Client: The target is a DUF1330 domain-containing protein from Acidimicrobiia: MYRSEYVRMPSSNHKGSAQETKAEDMAGYFVLHTKWHTLERLSEYQQGAQEAVAEYGGKFLVYDVRPEVIEGESEHAATVILEFADLETVKAWYNSPGYQKVLQIRLESSEGIGRFVTNSG

The starting nanobody, numbered sequentially, is: QVQLQESGGGLVQAGGSLRLSCATSTHLSDDYLMAWFRQAPGKEREFVAVLFLDDGRIDYANSVKNRFTISRDNAKNTVYLQMNSLKPEDTAVYYCAAQDLSPRRLFFGEIKNWGQGTQVTVSS

Modelled complex:
């Protein structure tokens, strides 16, 4: 007994659009845990990253520079969670010229793990 | 509304040393960081050093690493910047800054608590 929403999905025949959002599409997230060891260019990175996030309609859900570690041994890492319309959009943002322009600052100035994540459905 | 007052600036010859002080109007909790920035004529303000009050983490701009040392008085109301092996390119107005990290956000562009600055001039 499937809902008709699957049948009503638009059949686009042109390249997939990041603006195309289906009612059951899951949001896409960028989840980043980092420890910055060199803060000199932090502001430059943050400005460029925020501009690129805004260009792709993303939202900063979480930014916490002192998350509480309740288990494990990876301490003092900042946590960032960004939300985008879907997984395709977060990947497009990450690979965008605007974000790529400042990405190297973070990669050279910090250590950590970045992940693309989507909701469980 | 933390008020910050720098002192210790002056004229010094290249290779010399100066110690800057930053006194705060009130005791700052461990939720704060203290930082030094500097601004040379015609340039943007740039990061110099930071001290996190919760765990004592310290970081420096590459241009001052191994020459400058940030430290804190045991009374916790004064932060210092010891500047050794000074070069003419260190000439700038040095600003002390404080940022409350209790919101758990770190944006140097959002720092609201700055001192008035103290001039450091390094002659060749």
């Amino acid at each position: 007994m499937y809902r008709s929403e699957y049948v009503r999905m638009p059949s686009s025949n042109h390249k997939g659009s990041a603006q195309e959002t289906k009612a059951e599409d899951m949001a896409g997230y960028f989840v980043l845990h980092t420890k910055w060891h060199t803060l000199e260019r932090l502001s430059e990175y943050q400005q460029g990253a925020q501009e690129a996030v805004a260009e792709y309609g993303g939202k900063f859900l979480v930014y916490d520079v002192r998350p509480e570690v309740i288990e494990g041994e990876s301490e003092h890492a900042a946590t960032v969670i960004l939300e985008f319309a879907d997984l395709e959009t977060v990947k497009a943002w990450y690979n965008s010229p605007g974000y790529q322009k400042v990405l190297q600052i973070r990669l050279e100035s910090s250590e950590g793990i970045g992940r693309f994540v989507t909701n469980s459905g | 509304q933390v008020q910050l007052q720098e002192s210790g600036g002056g004229l010094v010859q290249a290779g010399g040393s100066l110690r800057l002080s930053c006194a705060t109007s009130t005791h700052l909790s461990d939720d704060y960081l203290m930082a030094w920035f500097r601004q040379a004529p015609g340039k943007e303000r740039e990061f110099v050093a930071v001290l996190f009050l919760d765990d004592g983490r310290i970081d420096y701009a590459n241009s001052v690493k191994n020459r400058f040392t940030i430290s804190r008085d045991n009374a916790k109301n004064t932060v210092y910047l010891q500047m050794n092996s000074l070069k003419p390119e260190d000439t700038a107005v040095y600003y002390c800054a404080a940022q409350d990290l209790s919101p758990r956000r770190l944006f140097f562009g959002e720092i609201k608590n700055w001192g008035q600055g103290t001039q450091v001039t390094v002659s060749s």

Consultant: Every structure and binding effect discussed here is computed, and none is measured.

Client: What happens with Asp55Asn in the nanobody's CDR2, plus Arg104Tyr and Phe107Met in CDR3?

Consultant: Predicted binding is much weaker, so the starting design remains the running best. There, Arg104 forms a salt bridge with target Asp64, Phe107 rests against target Gln46 and Tyr63, and Asp55 grazes target His76. The candidate has no reliable modelled pose, and no single swap can be blamed.

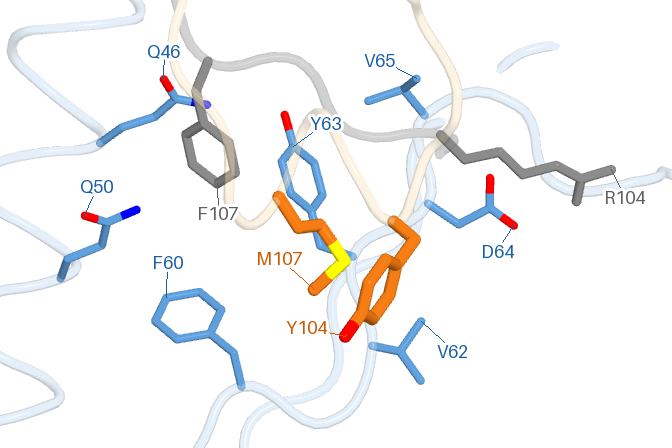
Arg104Tyr and Phe107Met laid onto the earlier pose near target Gln46, Tyr63 and Asp64, with old side chains gray, new ones orange and target residues blue. Only one of the repeated predictions is pictured each time, with dashes for its possible hydrogen bonds; the discussion ignores those that don't recur across predictions.

Client: What about Arg57Trp in CDR2?

Consultant: It is a far better predicted binder and becomes the running best. Arg57 has no lasting contact, whereas tryptophan lies against His37 and Leu39 in a target loop. Its broad ring probably buries surface that the flexible, charged arginine leaves exposed.

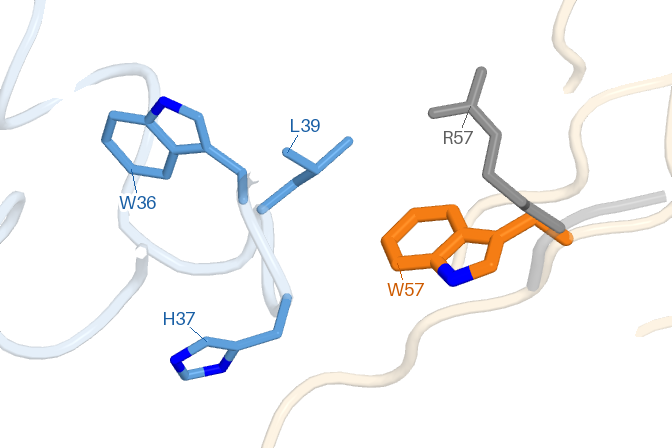
Arg57Trp beside target Trp36, His37 and Leu39.

Client: And Glu110Gly in CDR3?

Consultant: That is predicted to be deleterious, and we keep Glu110. Neither residue holds a contact with the target, and binder Arg105 even gains packing against target Tyr63, so the contacts don't explain the result. Glycine may make the loop too flexible.

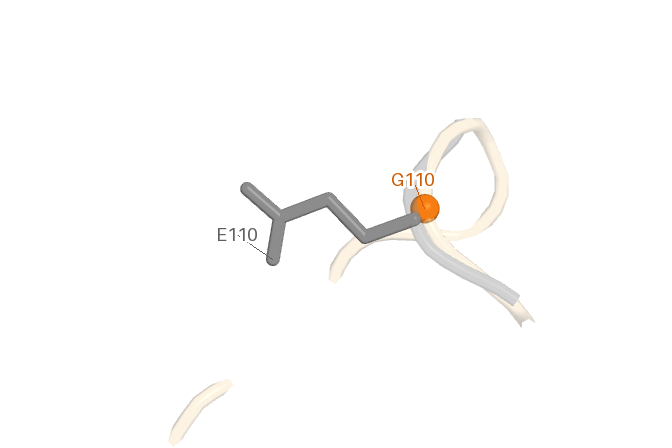
Glu110Gly, with no target residue near enough to draw.

Client: How do Asp54Asn and Asp59Ile fare together in CDR2?

Consultant: Predicted binding is stronger, and both join the running best. Position 54 trades a salt bridge with target Arg66 for a hydrogen bond and packing. Position 59 gives up hydrogen bonds to target Thr38 and the Leu39 backbone, and settles against Leu39, a natural hydrophobic partner for isoleucine.

Nearby, binder Phe52 loses touch with Leu39, Trp57 moves over to target Lys35 and His76, and Asp55 gains a hydrogen bond to His76. The benefit could come from either swap or from this rearrangement.

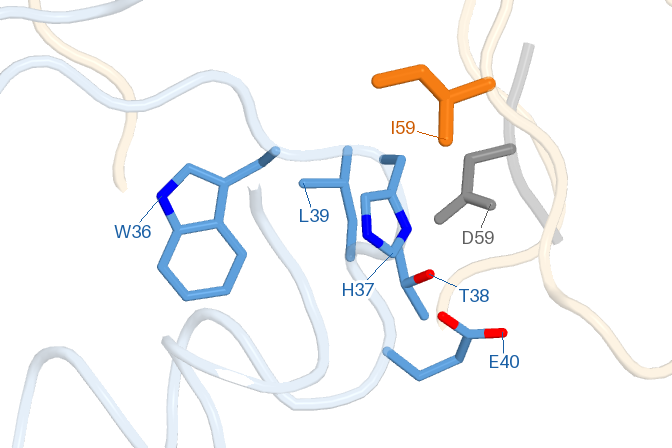
Asp59Ile beside target His37, Thr38 and Leu39.

Client: What does Asp55Ala do?

Consultant: It makes a much poorer predicted binder, so Asp55 stays. Alanine removes a negative charge close to target Glu75, but cannot hydrogen-bond to His76. Binder Leu101 also slips off target Arg66. The bond appears to be worth more than any relief from repulsion.

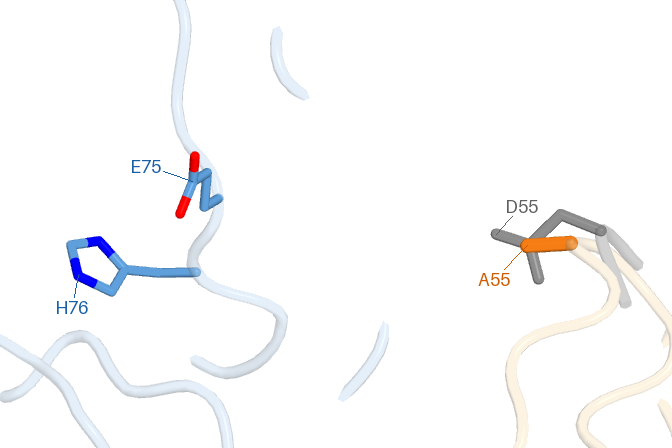
Asp55Ala near target Glu75 and His76.

Client: Suppose we combine Trp57Arg with Pro103Glu in CDR3?

Consultant: The pair is predicted to be strongly deleterious and is dropped. Tryptophan's packing on target Lys35 and His76 gives way to a positive charge beside that lysine, and the binder's Asp55 and Leu101 lose their holds on His76 and Arg66. Position 103 has no persistent contact either way. Arginine is the likelier cause, given the earlier gain from tryptophan, though losing proline could also alter the loop.

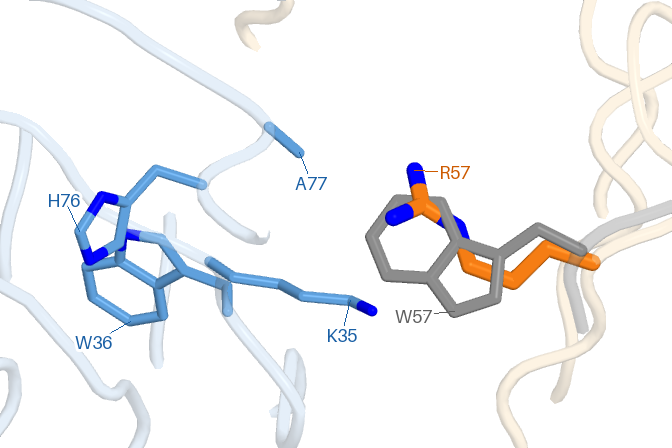
Trp57Arg near target Lys35, Trp36 and His76.

Client: How about Asp30Tyr in CDR1, with Asp55Asn and Leu101Glu?

Consultant: Predicted binding is far weaker, and the running best is unchanged. In that design, Asp30 only brushes target Arg66, Leu101 in CDR3 leans on it, and Asp55 bonds to target His76. No dependable pose emerges for the candidate, so I can't say what the new side chains do or divide the loss among them.

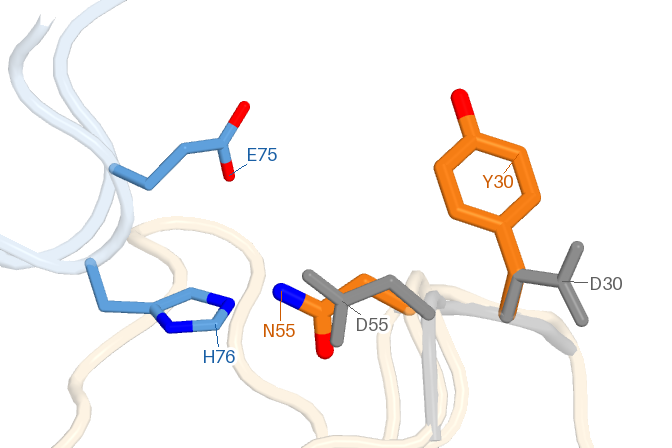
Asp55Asn and Asp30Tyr laid onto the earlier pose, with target Glu75 and His76.

Client: And Asp55Ser by itself?

Consultant: This is a much poorer predicted binder, and we again keep aspartate. Serine can form hydrogen bonds, yet finds no stable partner here. Binder Trp57 also loses its packing on target His76, as does Asn54 on target Arg66. Aspartate's reach or charge seems to help seat this part of CDR2.

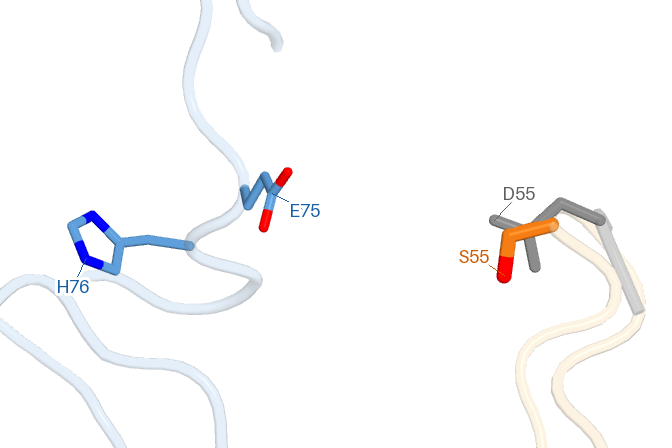
Asp55Ser near target Glu75 and His76.

Client: What is the effect of Leu106Phe in CDR3?

Consultant: Predicted binding is weaker, so Leu106 remains. The backbone hydrogen bonds to target Gln46 and Tyr63 survive, but the side chain leaves Leu42, on a target helix, for Val65. Binder Phe107 and Phe108 gain contacts with target Gln50 and Gln46 respectively, while Asn54 loses its packing on Arg66. Branched leucine probably fits this spot better than a flat ring.

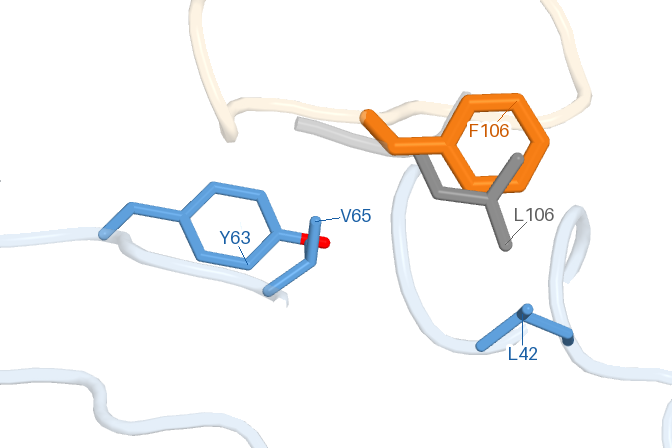
Leu106Phe among target Leu42, Tyr63 and Val65.

Client: What of Val50Leu in CDR2, together with Arg104His and Phe107Gln?

Consultant: The combination is predicted to be highly deleterious and is set aside. Val50 sits at the fringe of target Leu39, and the other swaps remove the arginine paired with target Asp64 and the ring against Gln46 and Tyr63. Those losses are plausible causes, but the candidate's pose is too uncertain to tell.

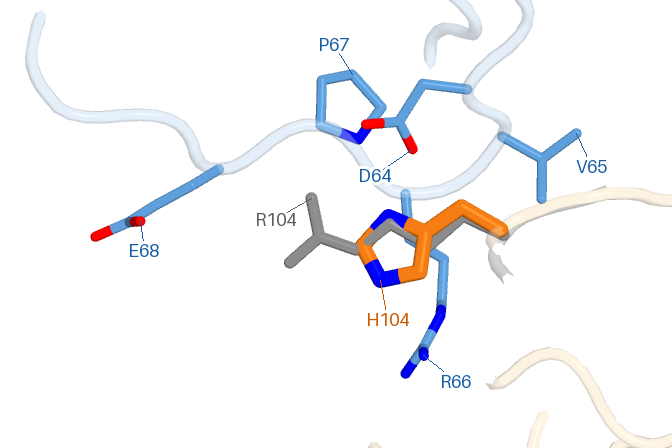
Arg104His beside target Asp64, Val65 and Glu68.

Client: What does Leu101Glu do alone?

Consultant: Predicted binding is much weaker, and leucine stays. Glutamate might be expected to pair with target Arg66, but it makes no lasting contact where leucine packed. Arg66 loses its salt bridge with binder Asp31 and its packing with Asn54, engaging Asp55 and Trp57 instead. Binder Arg104 also stops packing on target Asp64. A nonpolar neighbour may help hold Arg66 in place.

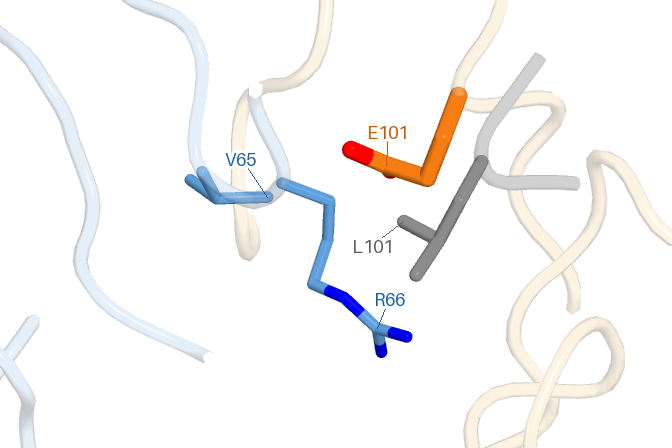
Leu101Glu near target Val65 and Arg66.

Client: And Leu101Phe with Leu106Tyr?

Consultant: That candidate is a far poorer predicted binder, so both leucines are retained. Phe101 still lies against target Arg66, but that arginine again exchanges binder Asp31 and Asn54 contacts for Asp55 and Trp57. Tyr106 rests on target Tyr63, losing the Leu42 packing and the backbone bonds to Gln46 and Tyr63. Extra bulk may distort the fit, though the swaps' shares are unresolved.

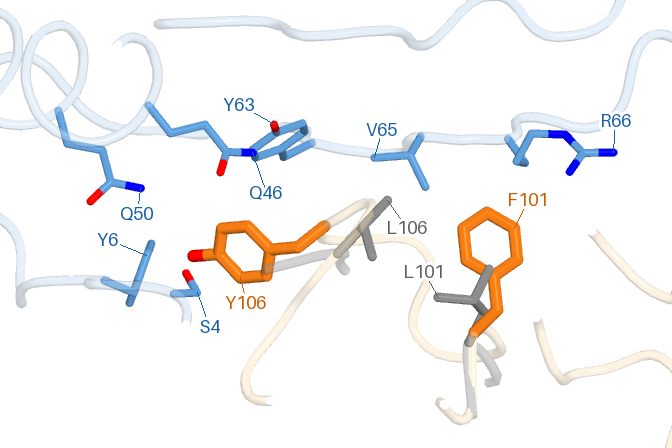
Leu106Tyr and Leu101Phe near target Gln46, Tyr63 and Arg66, with the old binder laid onto the new pose.

Client: How do Asn54Asp, Trp57Arg and Glu110Ser compare with the running best?

Consultant: Their predicted binding is far weaker, and none is kept. Asp54 restores the salt bridge with target Arg66, but Arg57 again puts a positive charge by target Lys35, and binder Asp55 loses its bond to His76. Ser110, like glutamate, makes no regular contact. The recurring pattern points toward position 57 without isolating it.

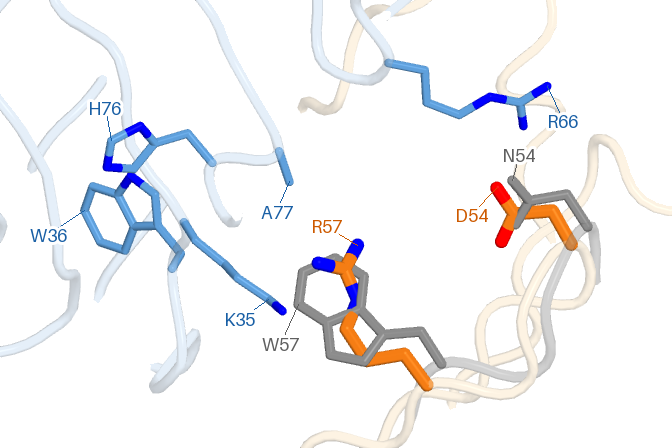
Trp57Arg and Asn54Asp near target Lys35, Arg66 and His76.

Client: What happens with Ile58Thr in CDR2, plus Gln99Met and Phe107Tyr in CDR3?

Consultant: They are predicted to be beneficial, and all three enter the running best. Tyrosine preserves the ring's packing against target Gln46 and Tyr63, while its hydroxyl adds a hydrogen bond to Gln50 on the target helix. Positions 58 and 99 have no sustained target contact before or after. The new bond is an appealing explanation, but the other swaps could contribute by shaping the loops.

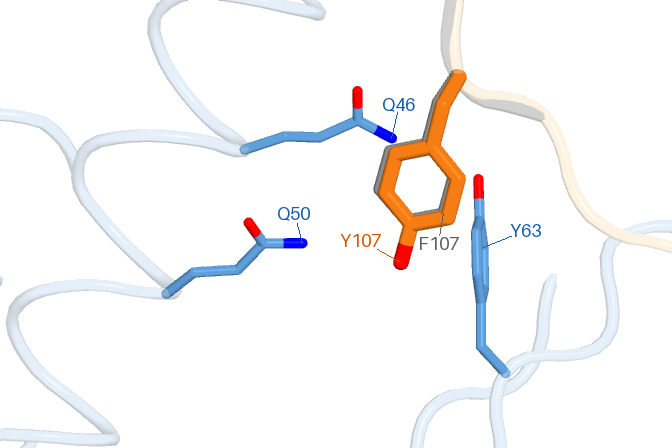
Phe107Tyr beside target Gln46, Gln50 and Tyr63.

Client: And Arg104Gly?

Consultant: Predicted binding is weaker, so Arg104 stays. Glycine keeps the backbone hydrogen bond with target Val65, but loses the packing on Asp64 and the salt bridges to Asp64 and Glu68. Binder Leu106 gains a contact with Val65, apparently too little to compensate. The surviving backbone bond may limit the damage.

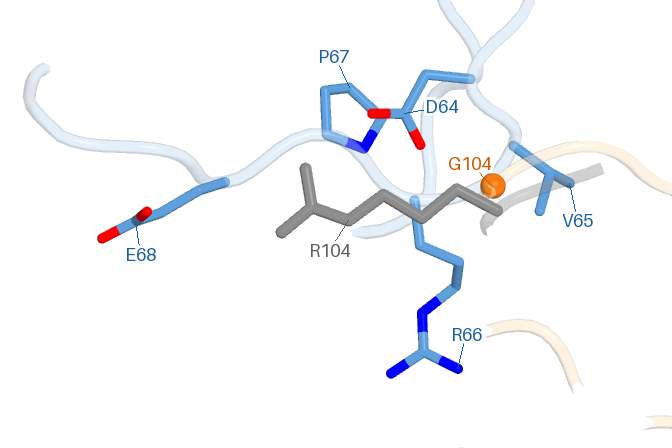
Arg104Gly beside target Asp64, Val65 and Glu68.

Client: Which design is best overall?

Consultant: The one carrying Asp54Asn, Arg57Trp, Ile58Thr, Asp59Ile, Gln99Met and Phe107Tyr. It is a far better predicted binder than the start, with a confidently modelled interface.

Its sequence is: QVQLQESGGGLVQAGGSLRLSCATSTHLSDDYLMAWFRQAPGKEREFVAVLFLNDGWTIYANSVKNRFTISRDNAKNTVYLQMNSLKPEDTAVYYCAAMDLSPRRLYFGEIKNWGQGTQVTVSS

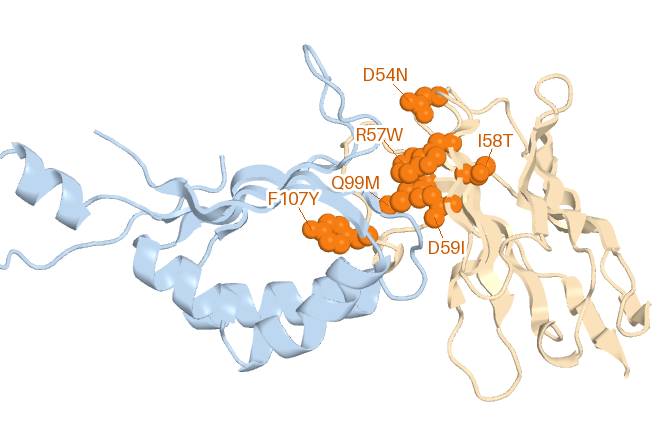
The final complex, with the target pale blue, the binder pale orange and side chains that differ from the start as orange spheres.

Client: So what does this target want from a binder?

Consultant: In CDR2, the predictions favor tryptophan at 57, against target Lys35 and His76, and aspartate at 55, bonded to His76. They also favor asparagine at 54 beside target Arg66 and isoleucine at 59 against Leu39, though only as a pair.

In CDR3, they favor leucine at 101 against target Arg66, arginine at 104 facing the acidic Asp64 and Glu68, and leucine at 106 against Leu42. Tyrosine at 107 reaches Gln50, with support only in combination. Backbone bonds from 104 and 106 help anchor the modelled loop. Binder Asp31, Phe47, Arg105 and Phe108 also contact the target, but no swap tests them.

The predictions disfavor arginine at 57, alanine or serine at 55, glutamate at 101, aromatic rings at 106, and glycine at 104 or 110. Overall, they favor close-fitting packing with well-placed polar bonds, and an opposite charge nearby is not enough to justify giving up that packing.